# Shaping a minibinder for a type I restriction-modification specificity subunit

The target was specificity subunit S of a type I restriction-modification system, or possibly one domain of it. Its binding site was a largely hydrophobic, mostly helical surface bordered by charged residues.

Target sequence: MKPDNITKYGLLDVCDLIPGKRGKVSEGAYYIYGAGKNTKGTTDKFNCESDTIRLTRKGTVGAVYFHRDPFWMDDDSFRIEPKEMIDKRYLFHWLLMKREEIERCADGDNQPGLSIARLSKIKIDVPDMEYQLKVVKLLDEMSAGLEFFIGNITQIKMLEGKVLSYYNEKIGTALEGETDG

The starting binder, 65 residues in three helices: FVEDLMIKVGARELKDSGLSKEQQIQVLENLVEELEKIKAKGTLTENKKIQLKVFKILIKELKNQ

A model of the two together, with the target as the first chain:
């Protein structure tokens, strides 16, 4: 599978980075996300729509997440707004691939933050939209399969841990086929 | 182009899972097994053929670490 044409853009030429806002913590249906992978709690409002790319700008700098549900994002992350030449899922996968390069865009010693000036130097290869959608289909199918089996192994590991916690001694082996250990 | 991207994205997703190298290989071997069943029936789509190739490369790379 080969694209007809690939244009090399600066990363910030194909999307806008929009910081979140300090939120009001309250009981509600929406998760709050800041600089980490895990939610900080809940709230009754959202400021990011479903299918939003979040890029952490402080704390765990340069991590990229795709959120299927609306959520509240605080100012420790950017939401990424793609421009017309790039598909959102294509951009997300590209950012995953480049995560280490993005992490190296951190600036500061004590409380590092993501540097816009350094981010502006990152380049992204953008084929035509038809090809981007083909790539997205392949990547999303691959990721769904990976997530399914990662989940299965994670659940087996959790059950194995519960069994081991009932014994004075560990006799366990790896997940596969050992229930007594 | 797309195969290289899939290899890099797949490797990143596995690394970010928190699984051990052995567990990452097991995930990939489970996927290969399912795709080989479909291949034996002669119904493997072009997308699935690419996935199978990518997963085998990822397994080889993990075993060579």
């Amino acid at each position: 599978m080969k694209p007809d044409n690939i244009t090399k853009y600066g990363l910030l030429d194909v999307c806008d980075l929009i910081p979140g806002k300090r939120g009001k913590v309250s009981e509600g249906a929406y998760y709050i996300y800041g600089a980490g992978k895990n939610t900080k709690g809940t709230t009754d409002k959202f400021n990011c729509e479903s299918d939003t790319i979040r890029l952490t700008r402080k704390g765990t700098v340069g991590a990229v997440y795709f959120h299927r549900d609306p959520f509240w994002m605080d100012d420790d992350s950017f939401r990424i707004e793609p421009k017309e030449m790039i598909d959102k899922r294509y951009l997300f996968h590209w950012l995953l691939m480049k995560r280490e390069e993005i992490e190296r865009c951190a600036d500061g010693d004590n409380q590092p933050g993501l540097s816009i000036a350094r981010l502006s130097k990152i380049k992204i290869d953008v084929p035509d939209m038809e090809y981007q959608l083909k790539v997205v289909k392949l990547l999303d199918e691959m990721s769904a399969g990976l997530e399914f089996f990662i989940g299965n192994i994670t659940q087996i590991k959790m059950l194995e841990g519960k069994v081991l916690s009932y014994y004075n001694e560990k006799i366990g082996t790896a997940l596969e086929g050992e229930t007594d250990g | 182009f797309v195969e290289d991207l899939m290899i890099k994205v797949g490797a990143r997703e596995l690394k970010d899972s928190g699984l051990s190298k052995e567990q990452q290989i097991q995930v990939l071997e489970n996927l290969v097994e399912e795709l080989e069943k479909i291949k034996a029936k002669g119904t493997l789509t072009e997308n699935k053929k690419i996935q199978l190739k990518v997963f085998k490369i990822l397994i080889k790379e993990l075993k060579n670490q």

Every structure and binding effect described here was predicted by computer, not measured. Each variant was made from the best design so far, the current lead, and compared with it. Replacements always refer to the binder.

## The binder's second helix

Asn30→Met made no appreciable difference to predicted binding. Asparagine already rested against target Phe149, and the longer methionine also reached target Ile153. The added hydrophobic contact brought no evident benefit, so the starting design remained the current lead.

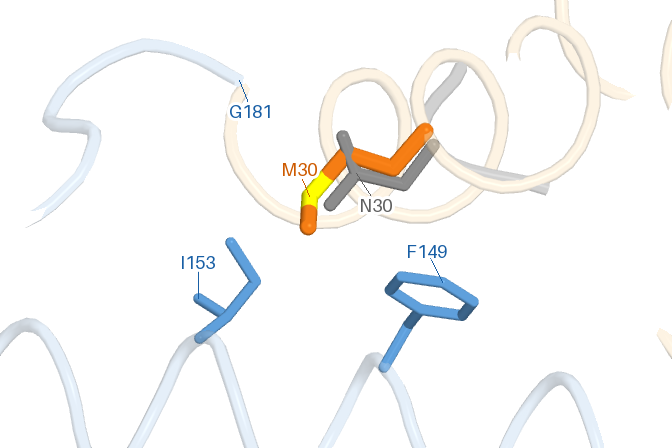
Asn30→Met near target Phe149 and Ile153, with the old side chain in gray, the new one in orange and target residues in blue. The close-ups each come from a single predicted structure, whose polar contacts are dashed; a bond that most other predictions lack is treated as absent in the text.

Glu34→Leu was also neutral in the prediction and was set aside. Glutamate only grazed target Phe149, and leucine found no stable partner, while binder Met6 lost touch with target Leu138. A hydrophobic side chain generally needs a surface within reach to be useful.

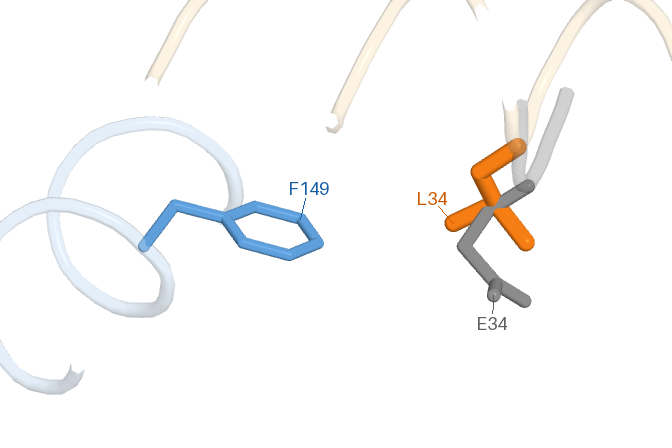
Glu34→Leu beside target Phe149.

## Along the first helix and its neighbors

Gly10→Trp/Phe55→Ile produced a large predicted loss and was dropped. Tryptophan, on the first helix, pressed against target Met142 and Leu146, which glycine had scarcely reached. On the third helix, isoleucine gave up phenylalanine's contacts with the same pair. Among other shifts, the salt bridge from binder Lys15 to target Glu100 disappeared. The bulky indole may have crowded the interface, but this variant could not separate the two replacements.

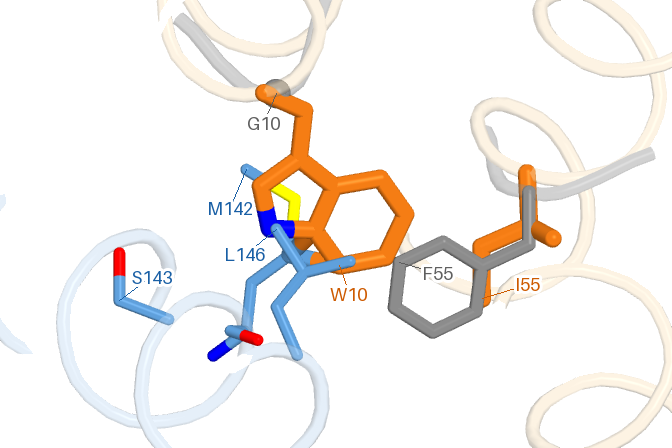
Gly10→Trp/Phe55→Ile with target Met142, Ser143 and Leu146.

Glu13→Ile gave a predicted gain and became the current lead. Glutamate had hydrogen-bonded to target Ser143 and lain against target Leu146, but it also sat near the negative charge of target Glu147. Isoleucine still touched Ser143 and Leu146 and, in this model, reached target Leu96. Binder Val9 and Arg12 picked up target His93 and Leu96, respectively. Relief of charge repulsion and better nonpolar packing probably outweighed the lost hydrogen bond.

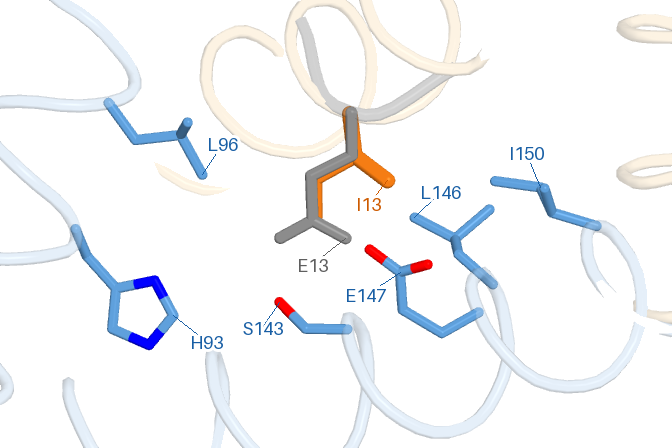
Glu13→Ile among target Leu96, Ser143, Leu146 and Glu147.

Leu5→Phe/Met6→Ala was expected to be a stronger binder, and both replacements joined Ile13 in the current lead. Leucine had touched target Met97 and Leu139. Phenylalanine kept these and added target Tyr90, His93, Trp94 and Val135. Next door, alanine retained target Met142 but surrendered target Leu138 and Leu139, and elsewhere binder Lys48 formed a salt bridge with target Glu141. Filling an aromatic-rich pocket is a plausible explanation, although neither replacement was tested alone.

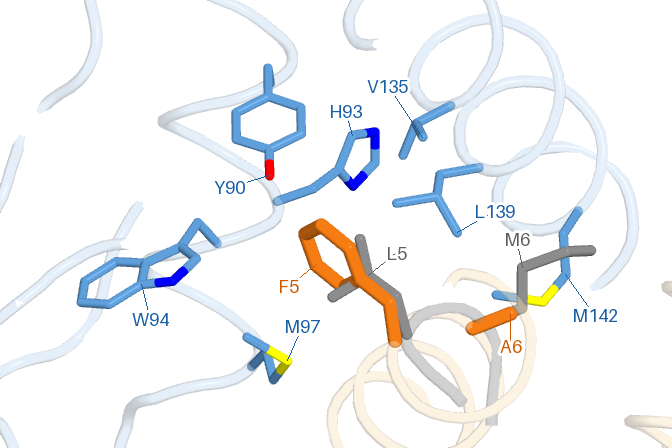
Leu5→Phe/Met6→Ala with target Tyr90, His93, Trp94, Met97, Val135, Leu139 and Met142.

Ile13→Met/Gln23→Leu left predicted binding about level and was not kept. Methionine preserved the contacts with target Ser143 and Leu146 and extended to target Glu147. On the second helix, leucine kept glutamine's partner, target Ile153, and added target Lys157. Binder position 13 thus seemed to accept more than one uncharged, hydrophobic shape.

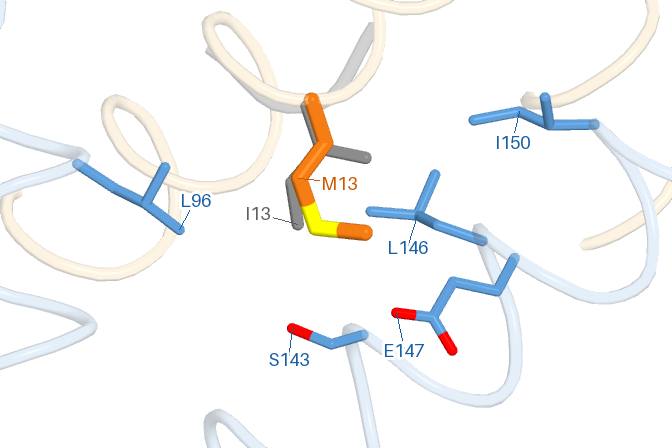
Ile13→Met near target Ser143, Leu146 and Glu147.

With Val2→Arg/Phe5→Leu came a predicted loss, so the current lead stood. Arginine traded valine's contact with target Met1 for target Tyr131, Val135 and Leu138, including a hydrogen bond to the tyrosine. Leucine, however, held only target Met97 and Val135 in the pocket that phenylalanine had filled. The emptier pocket may have cost more than arginine offered, though arginine could have carried its own penalty.

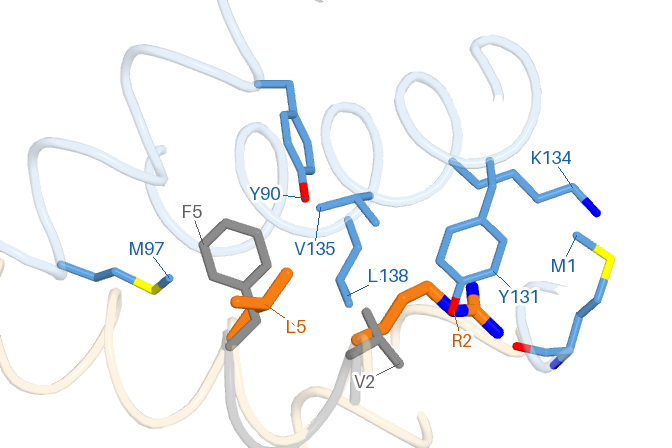
Val2→Arg/Phe5→Leu with target Met1, Tyr90, Met97, Tyr131, Val135 and Leu138.

Arg12→Gln/Gln23→Glu had little predicted effect and was left behind. Glutamine gave up arginine's salt bridge with target Glu100 but also removed a positive charge close to target Arg99. Glutamate stayed against target Ile153 and formed a salt bridge with target Lys157. These changes may have offset one another, or each may have been small, as is common for charges exposed to water.

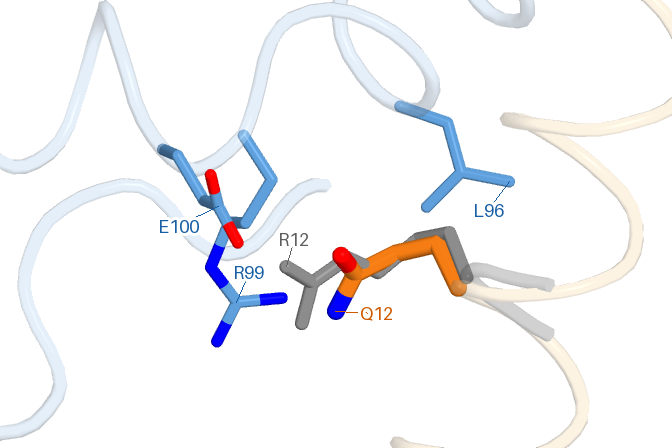
Arg12→Gln beside target Leu96, Arg99 and Glu100.

Leu14→Met/Leu31→Val was predicted to bind much like the current lead and did not displace it. Methionine touched target Leu146 and Ile150, as leucine had. The shorter valine, on the second helix, kept target Phe149 but no longer reached target Gly145 or Leu146. That thinner packing was apparently tolerated in this combination.

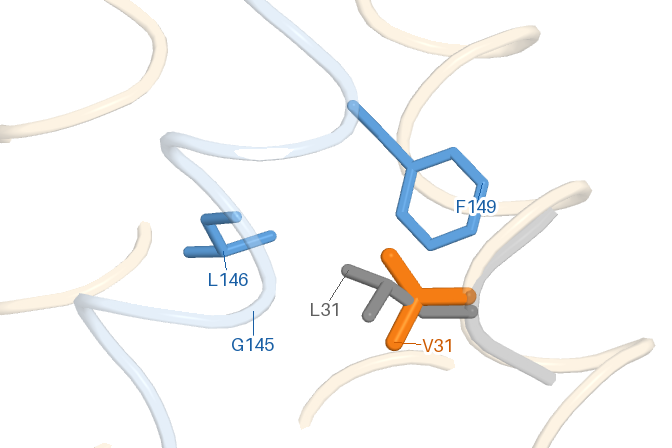
Leu31→Val facing target Gly145, Leu146 and Phe149.

## The binder's amino terminus and the aromatic pocket

Phe5→Tyr/Lys8→Leu was expected to be a weaker binder and was discarded. Tyrosine retained target Tyr90, Trp94, Met97 and Val135 but lost target His93 and Leu139. Leucine simply took over lysine's contact with target Met97. A hydroxyl is costly to bury without a hydrogen-bond partner and may have shifted the ring, but a contribution from Leu8 in the binder could not be excluded.

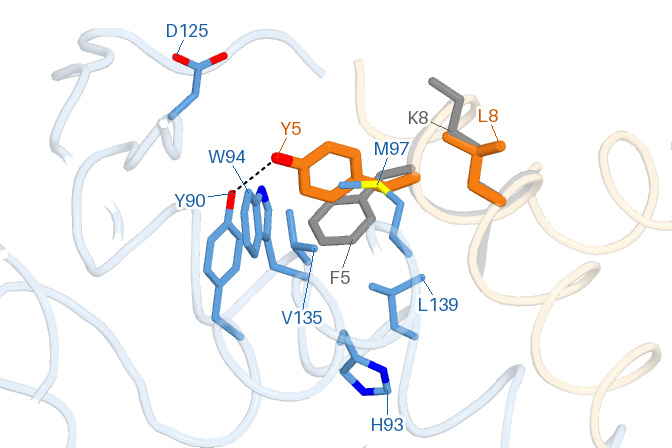
Phe5→Tyr/Lys8→Leu with target Tyr90, His93, Trp94, Met97, Val135 and Leu139.

For Phe5→Met/Asn30→Ser, predicted binding held steady, and the current lead stayed. Flexible methionine reached all of phenylalanine's partners except target Val135, which binder Val2 now touched. Serine, like asparagine, lay against target Phe149. The pocket therefore did not seem to require a ring. Phenylalanine and methionine both reached target His93 and Leu139 together, which neither leucine nor tyrosine did.

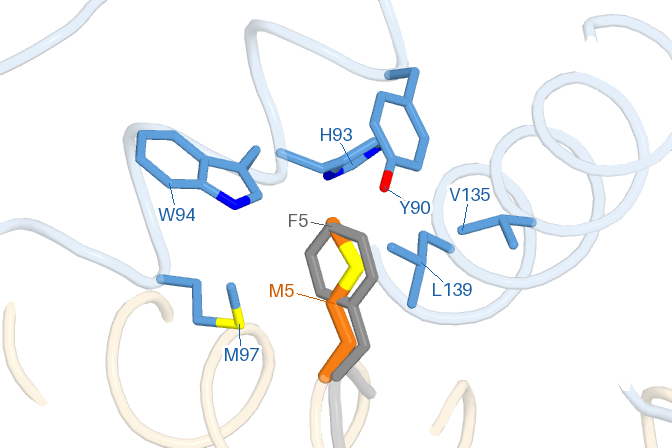
Phe5→Met among target Tyr90, His93, Trp94, Met97, Val135 and Leu139.

Val2→Ile/Asn30→Ser yielded neither a predicted gain nor a loss and was not adopted. Isoleucine lay against target Val135 and Leu138, whereas valine had touched target Met1, and serine again kept target Phe149. The start of the helix appeared to exchange one modest hydrophobic patch for another.

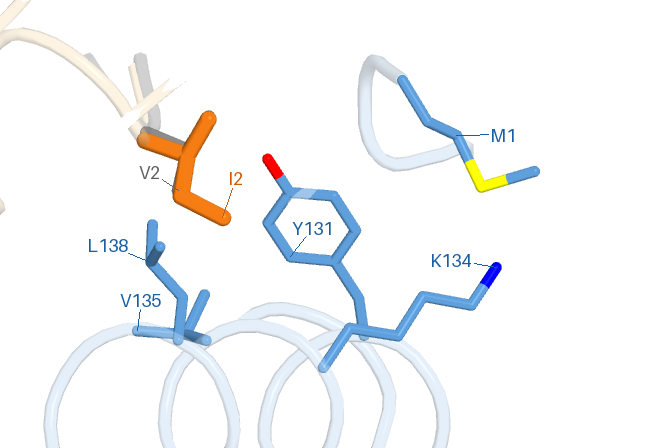
Val2→Ile near target Met1, Val135 and Leu138.

## The third helix and the middle of the interface

Asn47→Trp/Val54→Met led to a predicted loss and was rejected. Asparagine had touched target Leu138, and tryptophan spread further onto target Met1, Lys134 and Lys137. Methionine made no lasting contact where valine had brushed target Met142. The contacts do not explain this loss, a reminder that a broader footprint need not be a better one.

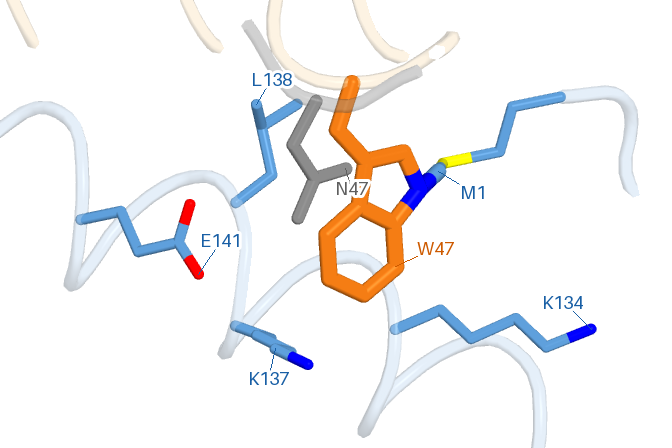
Asn47→Trp with target Met1, Lys134, Lys137 and Leu138.

Gln51→Arg left the prediction essentially unchanged and was not carried forward. Arginine replaced glutamine's hydrogen bond to target Glu141 with a salt bridge, kept target Met142 and added target Leu138. Binder Lys48 meanwhile lost its own bridge to that glutamate, so one charge pair probably just substituted for another.

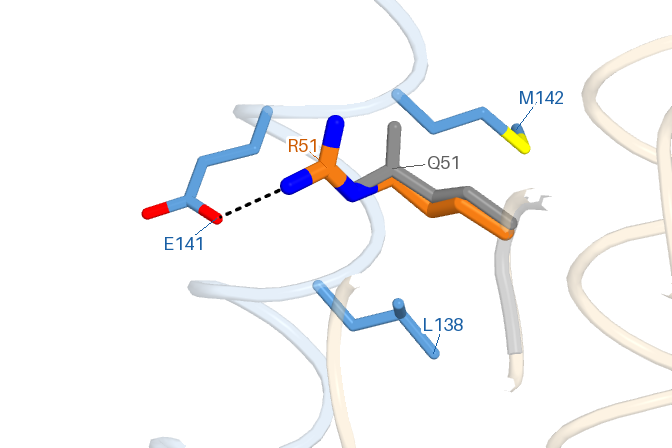
Gln51→Arg beside target Leu138, Glu141 and Met142.

Phe55→Asn was expected to bind about as well as the current lead, which was retained. Asparagine lost the ring's contacts with target Met142 and Leu146, suggesting that they contributed little. By inference, Gly10→Trp was the likelier cause of the large predicted loss with Gly10→Trp/Phe55→Ile, although both the background and the residue at position 55 differed.

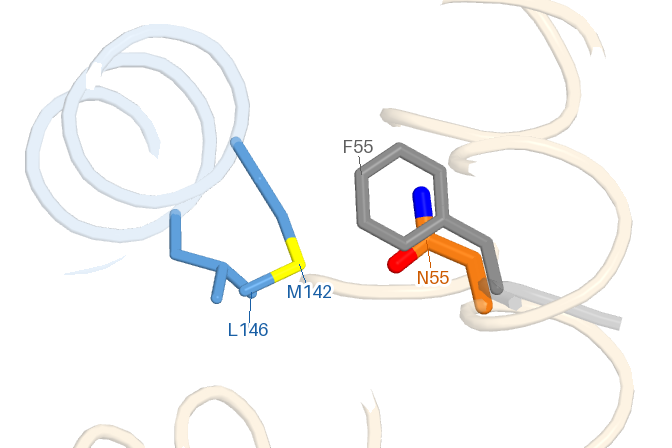
Phe55→Asn opposite target Met142 and Leu146.

Val9→Met/Asn47→Leu was expected to be a much weaker binder and was dropped. On the first helix, methionine kept target Met142 but exchanged target His93 for Leu139, and binder Arg12 stopped packing against target Arg99. Leucine touched target Lys137 instead of asparagine's partner, target Leu138. A longer side chain may fit poorly at central position 9. However, both variants that replaced binder Asn47 fared worse, so either replacement could have been responsible.

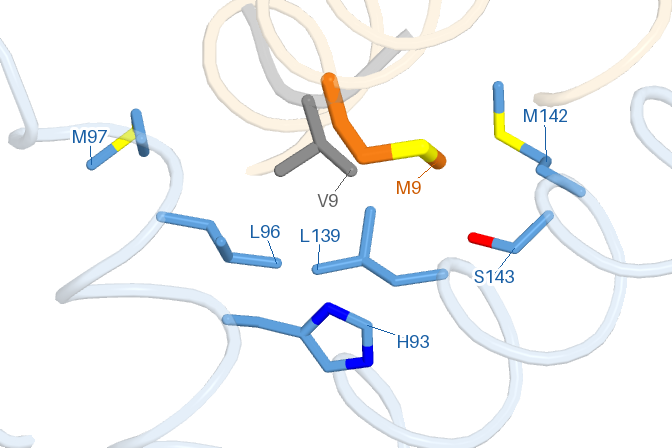
Val9→Met among target His93, Leu96, Met97, Leu139 and Met142.

Gln51→His was predicted to be neutral and was not kept. Histidine hydrogen-bonded to the backbone of target Leu138 instead of to target Glu141, while still touching that glutamate and target Met142. Binder Val2 gained target Leu138, and binder Phe1 lost target Ile6. As with arginine, a different polar arrangement seemed to serve equally well.

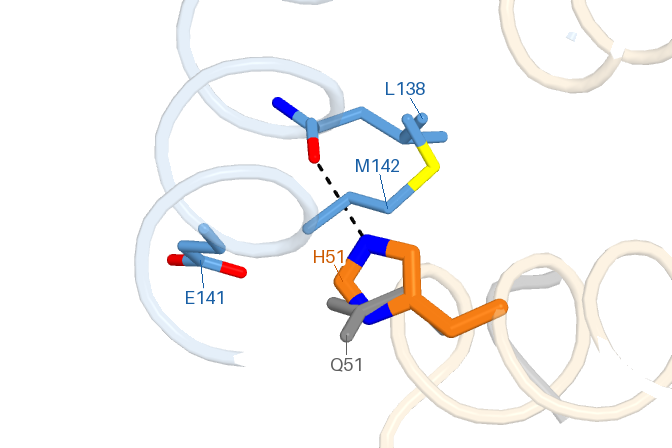
Gln51→His with target Leu138, Glu141 and Met142.

## The interface as a whole

The best design overall carried Leu5→Phe/Met6→Ala/Glu13→Ile, which together gave a large predicted gain over the start, and its interface was modelled with confidence.

Final sequence: FVEDFAIKVGARILKDSGLSKEQQIQVLENLVEELEKIKAKGTLTENKKIQLKVFKILIKELKNQ

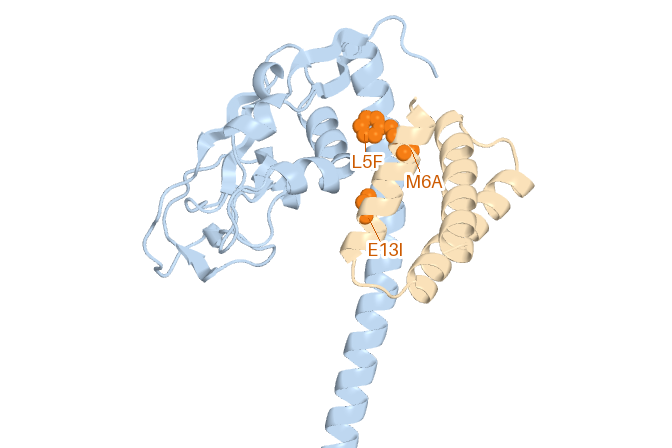
The final complex, with the target in pale blue, the binder in pale orange and the side chains of Leu5→Phe/Met6→Ala/Glu13→Ile as orange spheres.

The predictions favored a binder whose first helix laid a well-fitted hydrophobic face on the target. At binder position 5 they favored a nonpolar side chain spanning the pocket from target His93 to Leu139: phenylalanine, or apparently methionine, with alanine beside it at position 6. At position 13 they favored an uncharged hydrophobic residue, isoleucine or methionine, against target Leu146, over an acid near target Glu147.

Binder Val9 sat centrally, while binder Leu14, Val27 and Leu31 covered the target's hydrophobic stretch from Leu146 to Ile153. Binder position 51 accepted several polar partners for target Glu141, and the replacements tried at binder positions 12, 23, 30 and 34 made little difference.

The predictions argued for caution with leucine or tyrosine at binder position 5, added bulk at Gly10 or Val9, and large hydrophobic residues in place of Asn47, though each warning came from paired replacements. Overall, they favored filling the aromatic pocket and keeping an acid out of position 13 over adding contacts around the rim.